Q: The target is the bacterial divalent-cation tolerance protein CutA: MESLPEFLMCLVTCESPDQGEKIARGLLEKRLAACVNILPGARSLYWWEGKIDESAECVLVIKTQEANLGALIAEVKRLHSYSVPEVIAFRIEGGNPDYLRWLADETSAQ

The starting minibinder is: PNIPSSPEEKAKERIRQDMRRRGASSELLLGLGDAIFDAKQQGYSDEEILRALREFYEEWLNQ

Predicted complex (target, then binder):
């Protein structure tokens, strides 16, 4: 018995809006996402080799369904310049049912 | 942030952070990241990319 579909919001970090667009288009073309927001201008602070380093980054907000998560992660890894890209997912606990139906439709096999 | 996991990725990250600490502009660092991304999409190996980055970095240090 397969679980009921759940919807996910995923965050992916990349180095620039141009890289973000390439990743977003790759996911959309494979129907692994229904929508990707490209949010430039993140200032990221993080631990690296014992120091707090920083960089300018871009964050992608991706909407998809749970069934696609594995393939979505694999595709981001394929497209990303880093072998361990930041890809994390949050369950969408609710929303406009018409929007969620659209989301399911656009991320289902054709 | 994305995780540098291979020796090549770690070397690239060390170069990028050293350049940032030495005053490289955000525009330059973004451009290097984009060039690396594009080279990987075109099929260049991580070793080839790191070699090119080291050559650029050495020239940049001598400016």
């Amino acid at each position: 018995m397969e679980s009921l579909p759940e919807f996910l919001m995923c965050l992916v970090t990349c180095e620039s809006p141009d890289q973000g667009e390439k990743i977003a288009r790759g996911l959309l073309e494979k129907r692994l996402a229904a929508c990707v927001n490209i949010l430039p201008g993140a200032r990221s602070l993080y631990w690296w080799e014992g120091k707090i380093d920083e960089s300018a980054e871009c964050v992608l907000v991706i909407k998809t369904q749970e069934a696609n998560l594995g393939a979505l992660i694999a595709e981001v890894k394929r497209l990303h310049s880093y072998s361990v890209p930041e890809v994390i997912a949050f369950r969408i606990e609710g929303g406009n049912p018409d929007y969620l139906r659209w989301l399911a439709d656009e991320t289902s096999a054709q | 942030p994305n995780i540098p996991s291979s020796p090549e990725e770690k070397a690239k990250e060390r170069i990028r952070q050293d350049m940032r600490r030495r005053g490289a502009s955000s525009e330059l660092l973004l451009g290097l990241g984009d060039a690396i991304f594009d080279a990987k999409q075109q099929g260049y190996s991580d070793e080839e990319i790191l070699r090119a980055l080291r050559e650029f970095y050495e020239e940049w240090l001598n400016q």

A: All structures and outcomes here are computed rather than measured, with each replacement judged by its predicted interface.

Q: What happens when the binder changes proline 1 to valine, glutamate 9 to aspartate, glutamate 13 to aspartate and arginine 20 to phenylalanine?

A: Predicted binding is reduced, with no reliable pose. In the starting binder's opening loop, Pro1 rests on target Tyr46. In its first helix, Glu9 and Glu13 hydrogen-bond to target Ser83 and Tyr82 respectively, and Arg20 pairs with target Asp53 and Glu54. Shorter acids may fall short, and phenylalanine cannot form salt bridges.

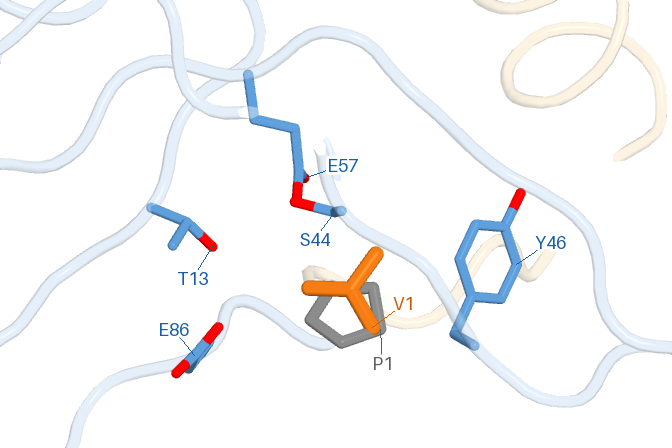
Proline 1 to valine near target Tyr46 and Glu57, with the old side chain gray, the new orange and target residues blue. Throughout, dashed lines are the polar contacts of just the one model drawn; the text goes by what most predictions agree on, which may be fewer bonds.

Q: What about asparagine 2 to lysine, serine 5 to asparagine, glutamate 9 to methionine and arginine 14 to histidine?

A: Predicted binding is reduced, and the placement is uncertain. The original Asn2 hydrogen-bonds to target His80 and the backbone of Thr13 and Glu86. Binder Ser5 and Glu9 bond to target Ser83, while Arg14 pairs with target Glu49. Any of these polar links could matter.

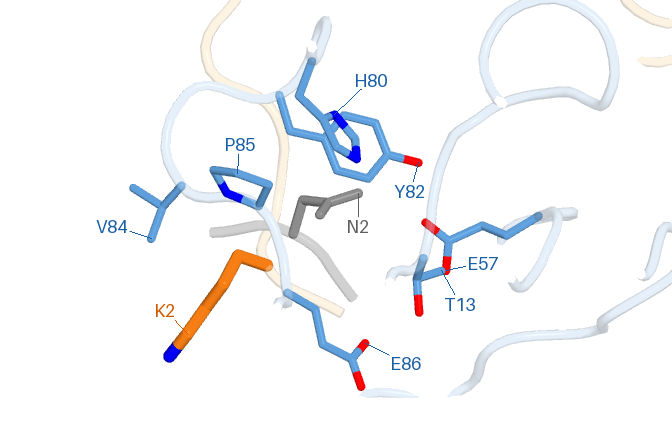
Asparagine 2 to lysine near target Thr13, His80 and Glu86.

Q: And isoleucine 3 to leucine, serine 5 to alanine, arginine 16 to isoleucine and lysine 40 to arginine?

A: This also reduces predicted binding, leaving no dependable pose. Binder Ile3 lies against target Val84, bonded backbone to backbone, Arg16 grazes target Tyr82, and Lys40, in the second helix, bonds to target Ser81. Alanine removes the hydroxyl Ser5 offers the target, one possible cause.

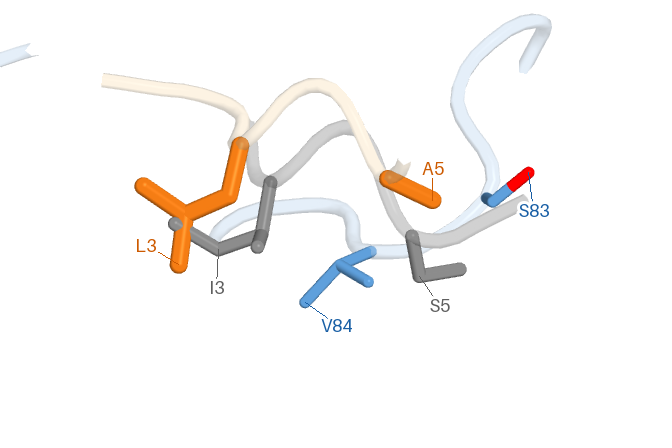
Isoleucine 3 to leucine and serine 5 to alanine beside target Ser83 and Val84.

Q: Next come asparagine 2 to glutamine, isoleucine 3 to serine and leucine 30 to methionine.

A: Predicted binding is reduced, without a settled pose. Glutamine may be too long for Asn2's bonds, and serine offers target Val84 little nonpolar surface. Binder Leu30, in the second helix, originally touches target Ser16.

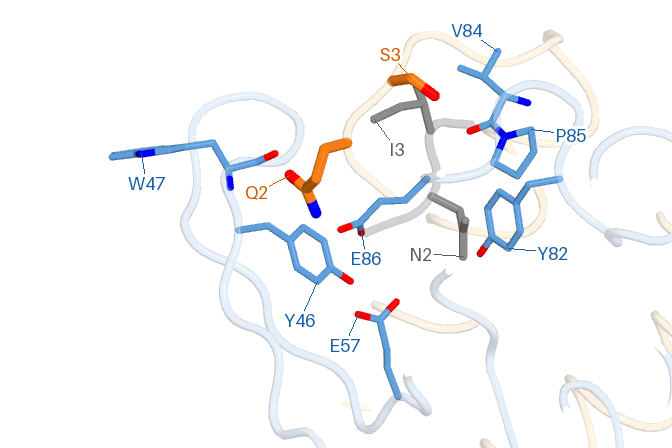
Asparagine 2 to glutamine and isoleucine 3 to serine, overlaid on the earlier pose near target Tyr82 and Val84.

Q: How do arginine 14 to tyrosine, arginine 16 to lysine and glutamine 42 to alanine fare?

A: They reduce predicted binding, and no clear pose emerges. Tyrosine forfeits the charge that pairs with target Glu49, a plausible cost, since binder Arg16 and Gln42 have little or no steady contact to lose.

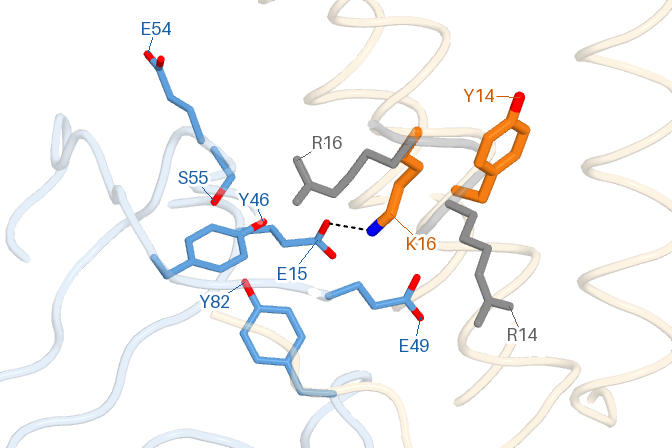
Arginine 14 to tyrosine and arginine 16 to lysine near target Glu15, Glu49 and Tyr82.

Q: What about proline 1 to phenylalanine, serine 6 to threonine and lysine 10 to valine?

A: Predicted binding is greatly improved, and this becomes the incumbent, the best design so far. Binder Phe1 reaches target Trp48 as well as Tyr46, and its backbone bonds to target Glu57 and Glu86. Binder Thr6 and Val10 only brush the target, while Lys12 gains a salt bridge to target Glu15. Aromatic packing is a plausible explanation, though no replacement is isolated.

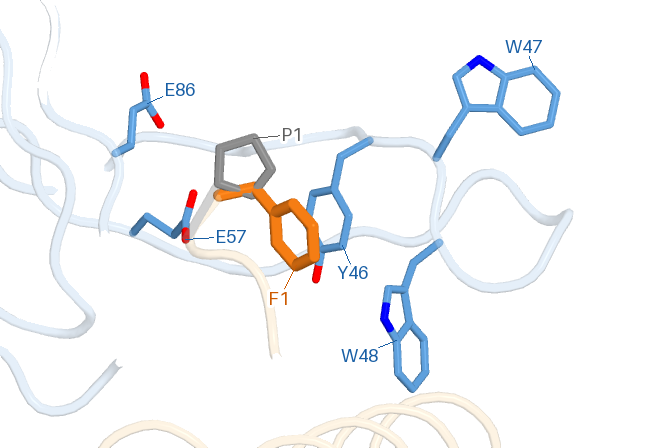
Proline 1 to phenylalanine beside target Tyr46 and Trp48.

Q: From there, what do isoleucine 3 to threonine, glutamate 13 to aspartate, arginine 14 to lysine and phenylalanine 37 to glycine do?

A: Predicted binding is sharply reduced, with the pose unresolved. Glycine removes a second-helix ring lying against target Gln19, Lys22 and Ser81, and may loosen that helix. The other replacements alter side chains touching target Val84, Tyr46 and Trp48.

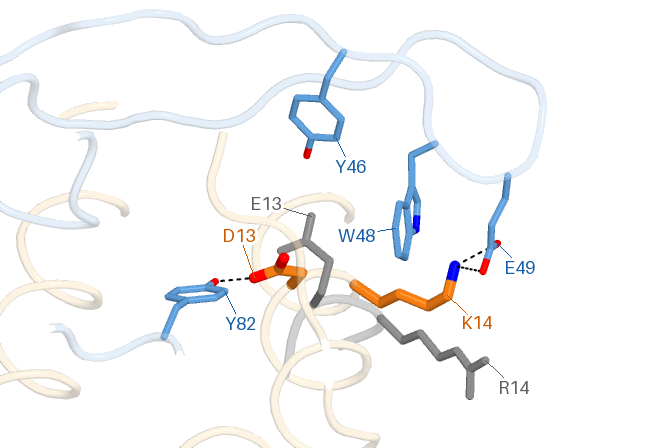
Glutamate 13 to aspartate and arginine 14 to lysine near target Tyr46, Trp48 and Glu49.

Q: And glutamate 9 to lysine alone?

A: That greatly reduces predicted binding and leaves no credible pose. Binder Glu9 rests on target Tyr82 and hydrogen-bonds to the backbone and side chain of Ser83. Lysine cannot accept hydrogen bonds as a carboxylate does, which probably explains the loss.

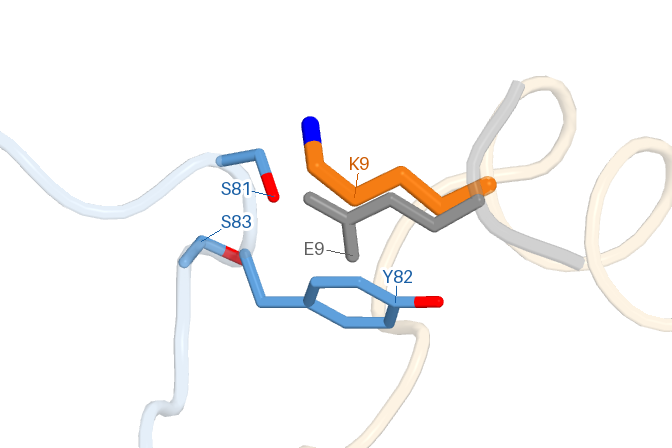
Glutamate 9 to lysine beside target Tyr82 and Ser83.

Q: What about leucine 30 to alanine?

A: Predicted binding is essentially unchanged, so the incumbent stays. Alanine gives up the contact with target Ser16 and just skims Glu15, suggesting that leucine's bulk contributes little.

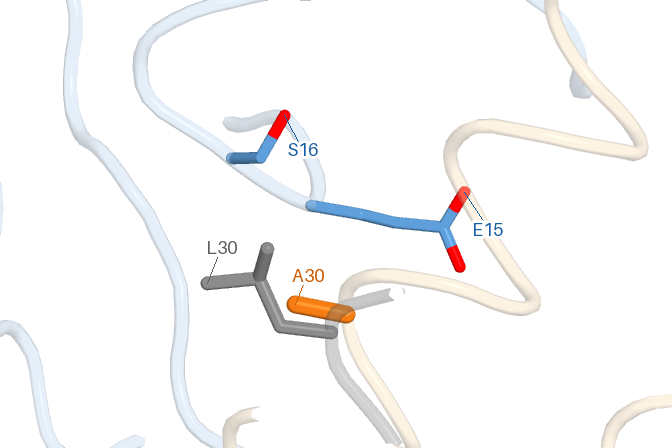
Leucine 30 to alanine near target Glu15 and Ser16.

Q: Next are asparagine 2 to isoleucine, glutamate 9 to threonine, aspartate 34 to threonine and phenylalanine 37 to threonine.

A: Predicted binding is much reduced, and the binder has no firm placement. Isoleucine cannot make Asn2's side-chain hydrogen bonds, and Glu9's carboxylate and Phe37's ring are gone. So is Asp34, which bonds from the second helix to target Ser16 and Gln19.

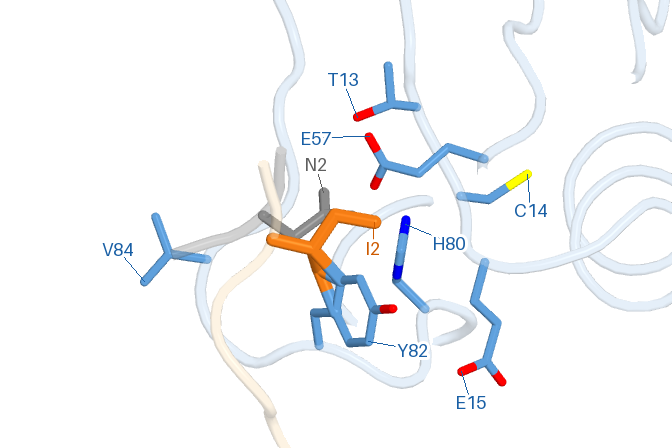
Asparagine 2 to isoleucine near target Thr13, His80 and Tyr82.

Q: How about glutamate 9 to arginine, lysine 12 to glycine, arginine 21 to tyrosine and phenylalanine 37 to tyrosine?

A: Predicted binding is heavily reduced, with no trustworthy pose. Reversing binder position 9's charge may suffice, as with lysine. The replacements also remove Lys12 and Arg21, salt-bridge partners of target Glu15 and Asp53, and add a hydroxyl to the ring at 37.

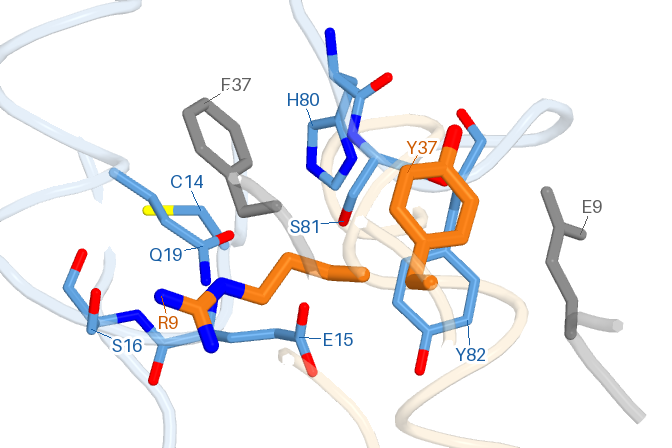
Phenylalanine 37 to tyrosine and glutamate 9 to arginine, overlaid on the earlier pose near target Gln19, Ser81 and Tyr82.

Q: What follows from valine 10 to lysine, lysine 12 to arginine and glutamate 13 to tyrosine?

A: Predicted binding is about unchanged, and the incumbent remains. Binder Tyr13 lies against target Tyr46 and Trp48 and bonds to Asp53, replacing an acid close to that like charge. Binder Lys10 meets target Trp48, and Arg12 bonds to target Ser81 instead of Glu15. Losses may offset this, as binder Arg14 leaves target Trp48 and Gln17 leaves Tyr46.

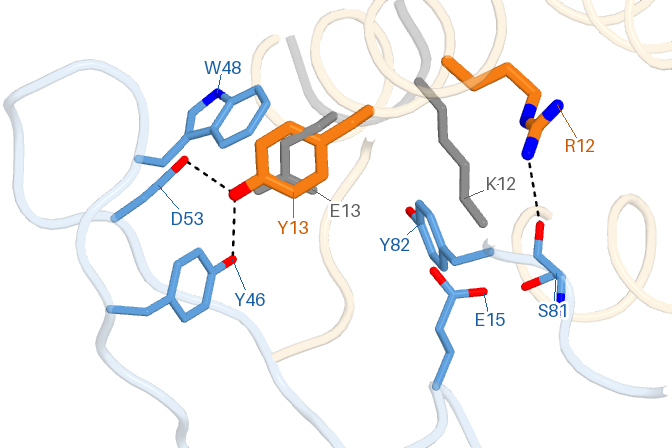
Glutamate 13 to tyrosine and lysine 12 to arginine near target Tyr46, Trp48, Asp53 and Ser81.

Q: And those same replacements together with leucine 30 to asparagine?

A: Predicted binding is improved, and all four enter the incumbent. Comparison with the previous trial points to binder Asn30, at least in this combination. It touches target Ser16 just as leucine does. A polar side chain may suit that neighbor, but the contacts do not clearly explain the gain.

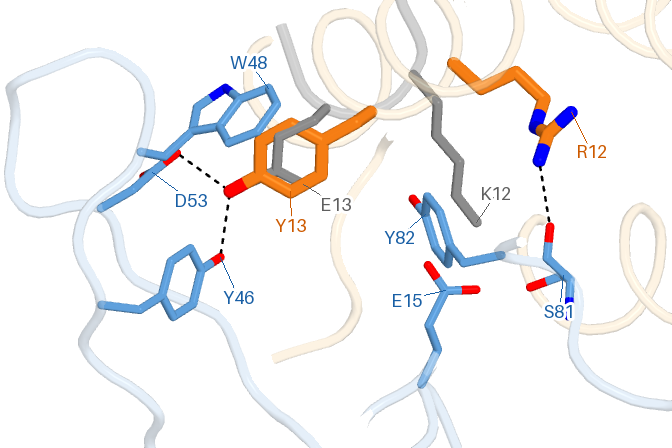
Glutamate 13 to tyrosine and lysine 12 to arginine near target Glu15, Tyr46, Asp53 and Ser81.

Q: What about asparagine 2 to lysine, lysine 10 to histidine, arginine 12 to asparagine and asparagine 30 to methionine?

A: Predicted binding is greatly reduced. Binder Lys2 gains salt bridges to target Glu15 and Glu57 but loses the bonds to Thr13, His80 and Glu86. Binder Asn12 lets go of target Ser81, while His10 and Met30 keep their predecessors' contacts. The new charge pairs apparently cannot make up for the losses.

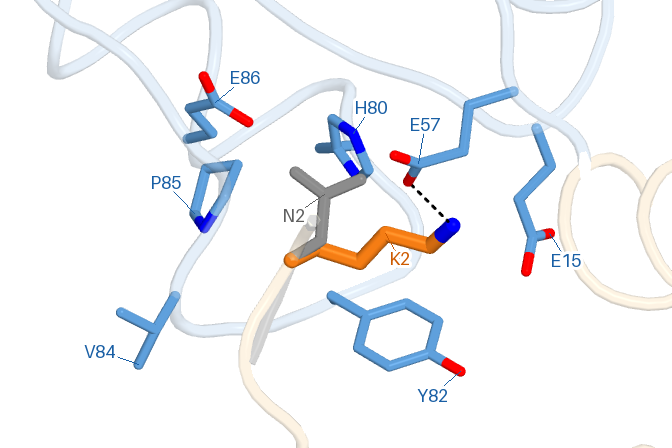
Asparagine 2 to lysine near target Glu15, Glu57 and His80.

Q: And phenylalanine 1 to proline, glutamate 9 to tyrosine, glutamine 17 to aspartate and glutamine 41 to glutamate?

A: These strongly reduce predicted binding, leaving the pose in doubt. The binder loses Phe1's ring and Glu9's carboxylate. Its Gln17 bonds to target Asp53 and Glu54, which could repel aspartate, and its Gln41 bonds to target Leu79's backbone, probably as a donor, a role glutamate cannot fill.

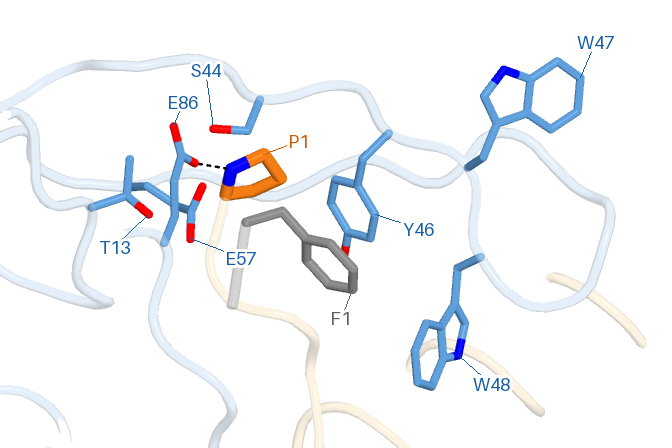
Phenylalanine 1 to proline beside target Tyr46 and Trp48.

Q: Next are glutamate 9 to isoleucine, glycine 33 to glutamine, aspartate 34 to leucine and phenylalanine 37 to valine.

A: Predicted binding is markedly reduced, with no convincing pose. Binder Gly33's backbone bonds to target Gln19, so a side chain may crowd it. Positions 9 and 34 lose their hydrogen-bonding groups, and valine offers less surface than Phe37.

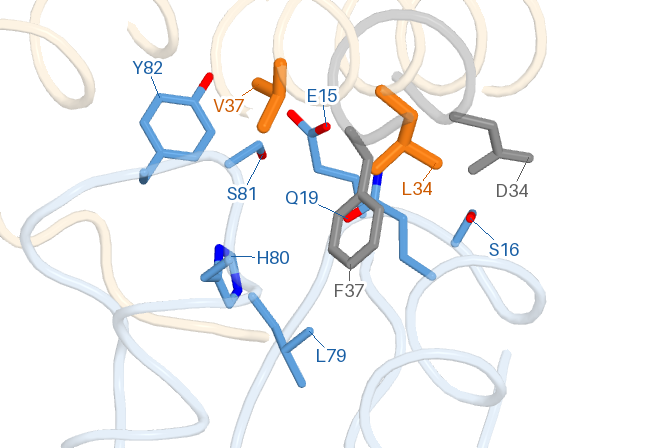
Phenylalanine 37 to valine and aspartate 34 to leucine, overlaid on the earlier pose near target Ser16, Gln19 and Leu79.

Q: What does arginine 16 to lysine do alone?

A: It improves predicted binding and joins the incumbent. Lysine keeps the salt bridge that Arg16 by now makes with target Glu15. Binder Arg12 also pairs with Glu15 and gains contact with target Ser81, so the slimmer lysine may leave it room. This replacement also appears in an earlier trial with reduced predicted binding, where its companions or the different background may be responsible.

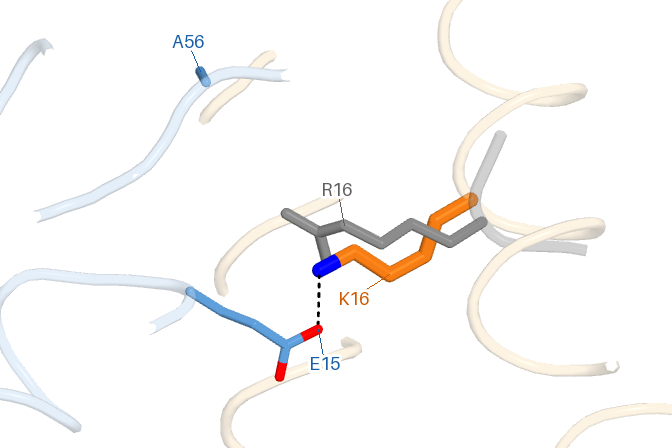
Arginine 16 to lysine near target Glu15.

Q: And glutamate 9 to leucine?

A: Predicted binding is greatly reduced. Leucine still touches target Ser83 but makes no hydrogen bonds to it, and binder Arg12 loses its bridge to target Glu15. Packing alone seems a poor substitute for the carboxylate.

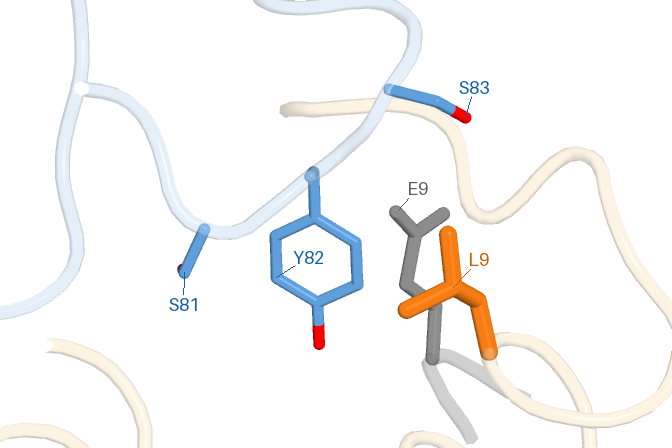
Glutamate 9 to leucine beside target Tyr82 and Ser83.

Q: Which design is best overall?

A: The incumbent carrying Lys16, with a confidently modelled interface and predicted binding greatly improved over the start: FNIPSTPEEKARYRIKQDMRRRGASSELLNGLGDAIFDAKQQGYSDEEILRALREFYEEWLNQ

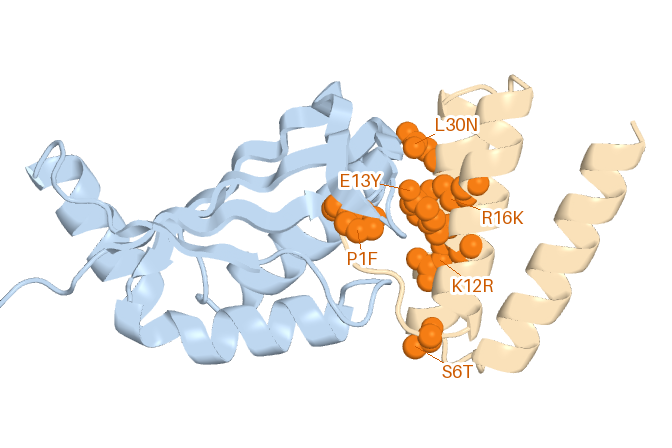
The final complex, with the target pale blue, the binder pale orange and side chains that differ from the start as orange spheres.

Q: What does this target want from a binder?

A: The predictions most clearly favor glutamate at binder position 9, bonded to target Ser83. They also favor Phe1 and Tyr13 against target Tyr46 and Trp48, Arg12 and Lys16 beside target Glu15, and Asn30 by target Ser16, although Phe1, Arg12 and Tyr13 arrive only in groups.

On evidence from combined replacements, they favor keeping the binder's polar Asn2 by target His80, nonpolar Ile3 on Val84 and positive Arg14 by Glu49, with small Gly33, hydrogen-bonding Asp34 and aromatic Phe37 around target Gln19. They argue against a positive or nonpolar residue at binder position 9 and, less firmly, against trading Asn2's hydrogen bonds for salt bridges or shrinking Phe37.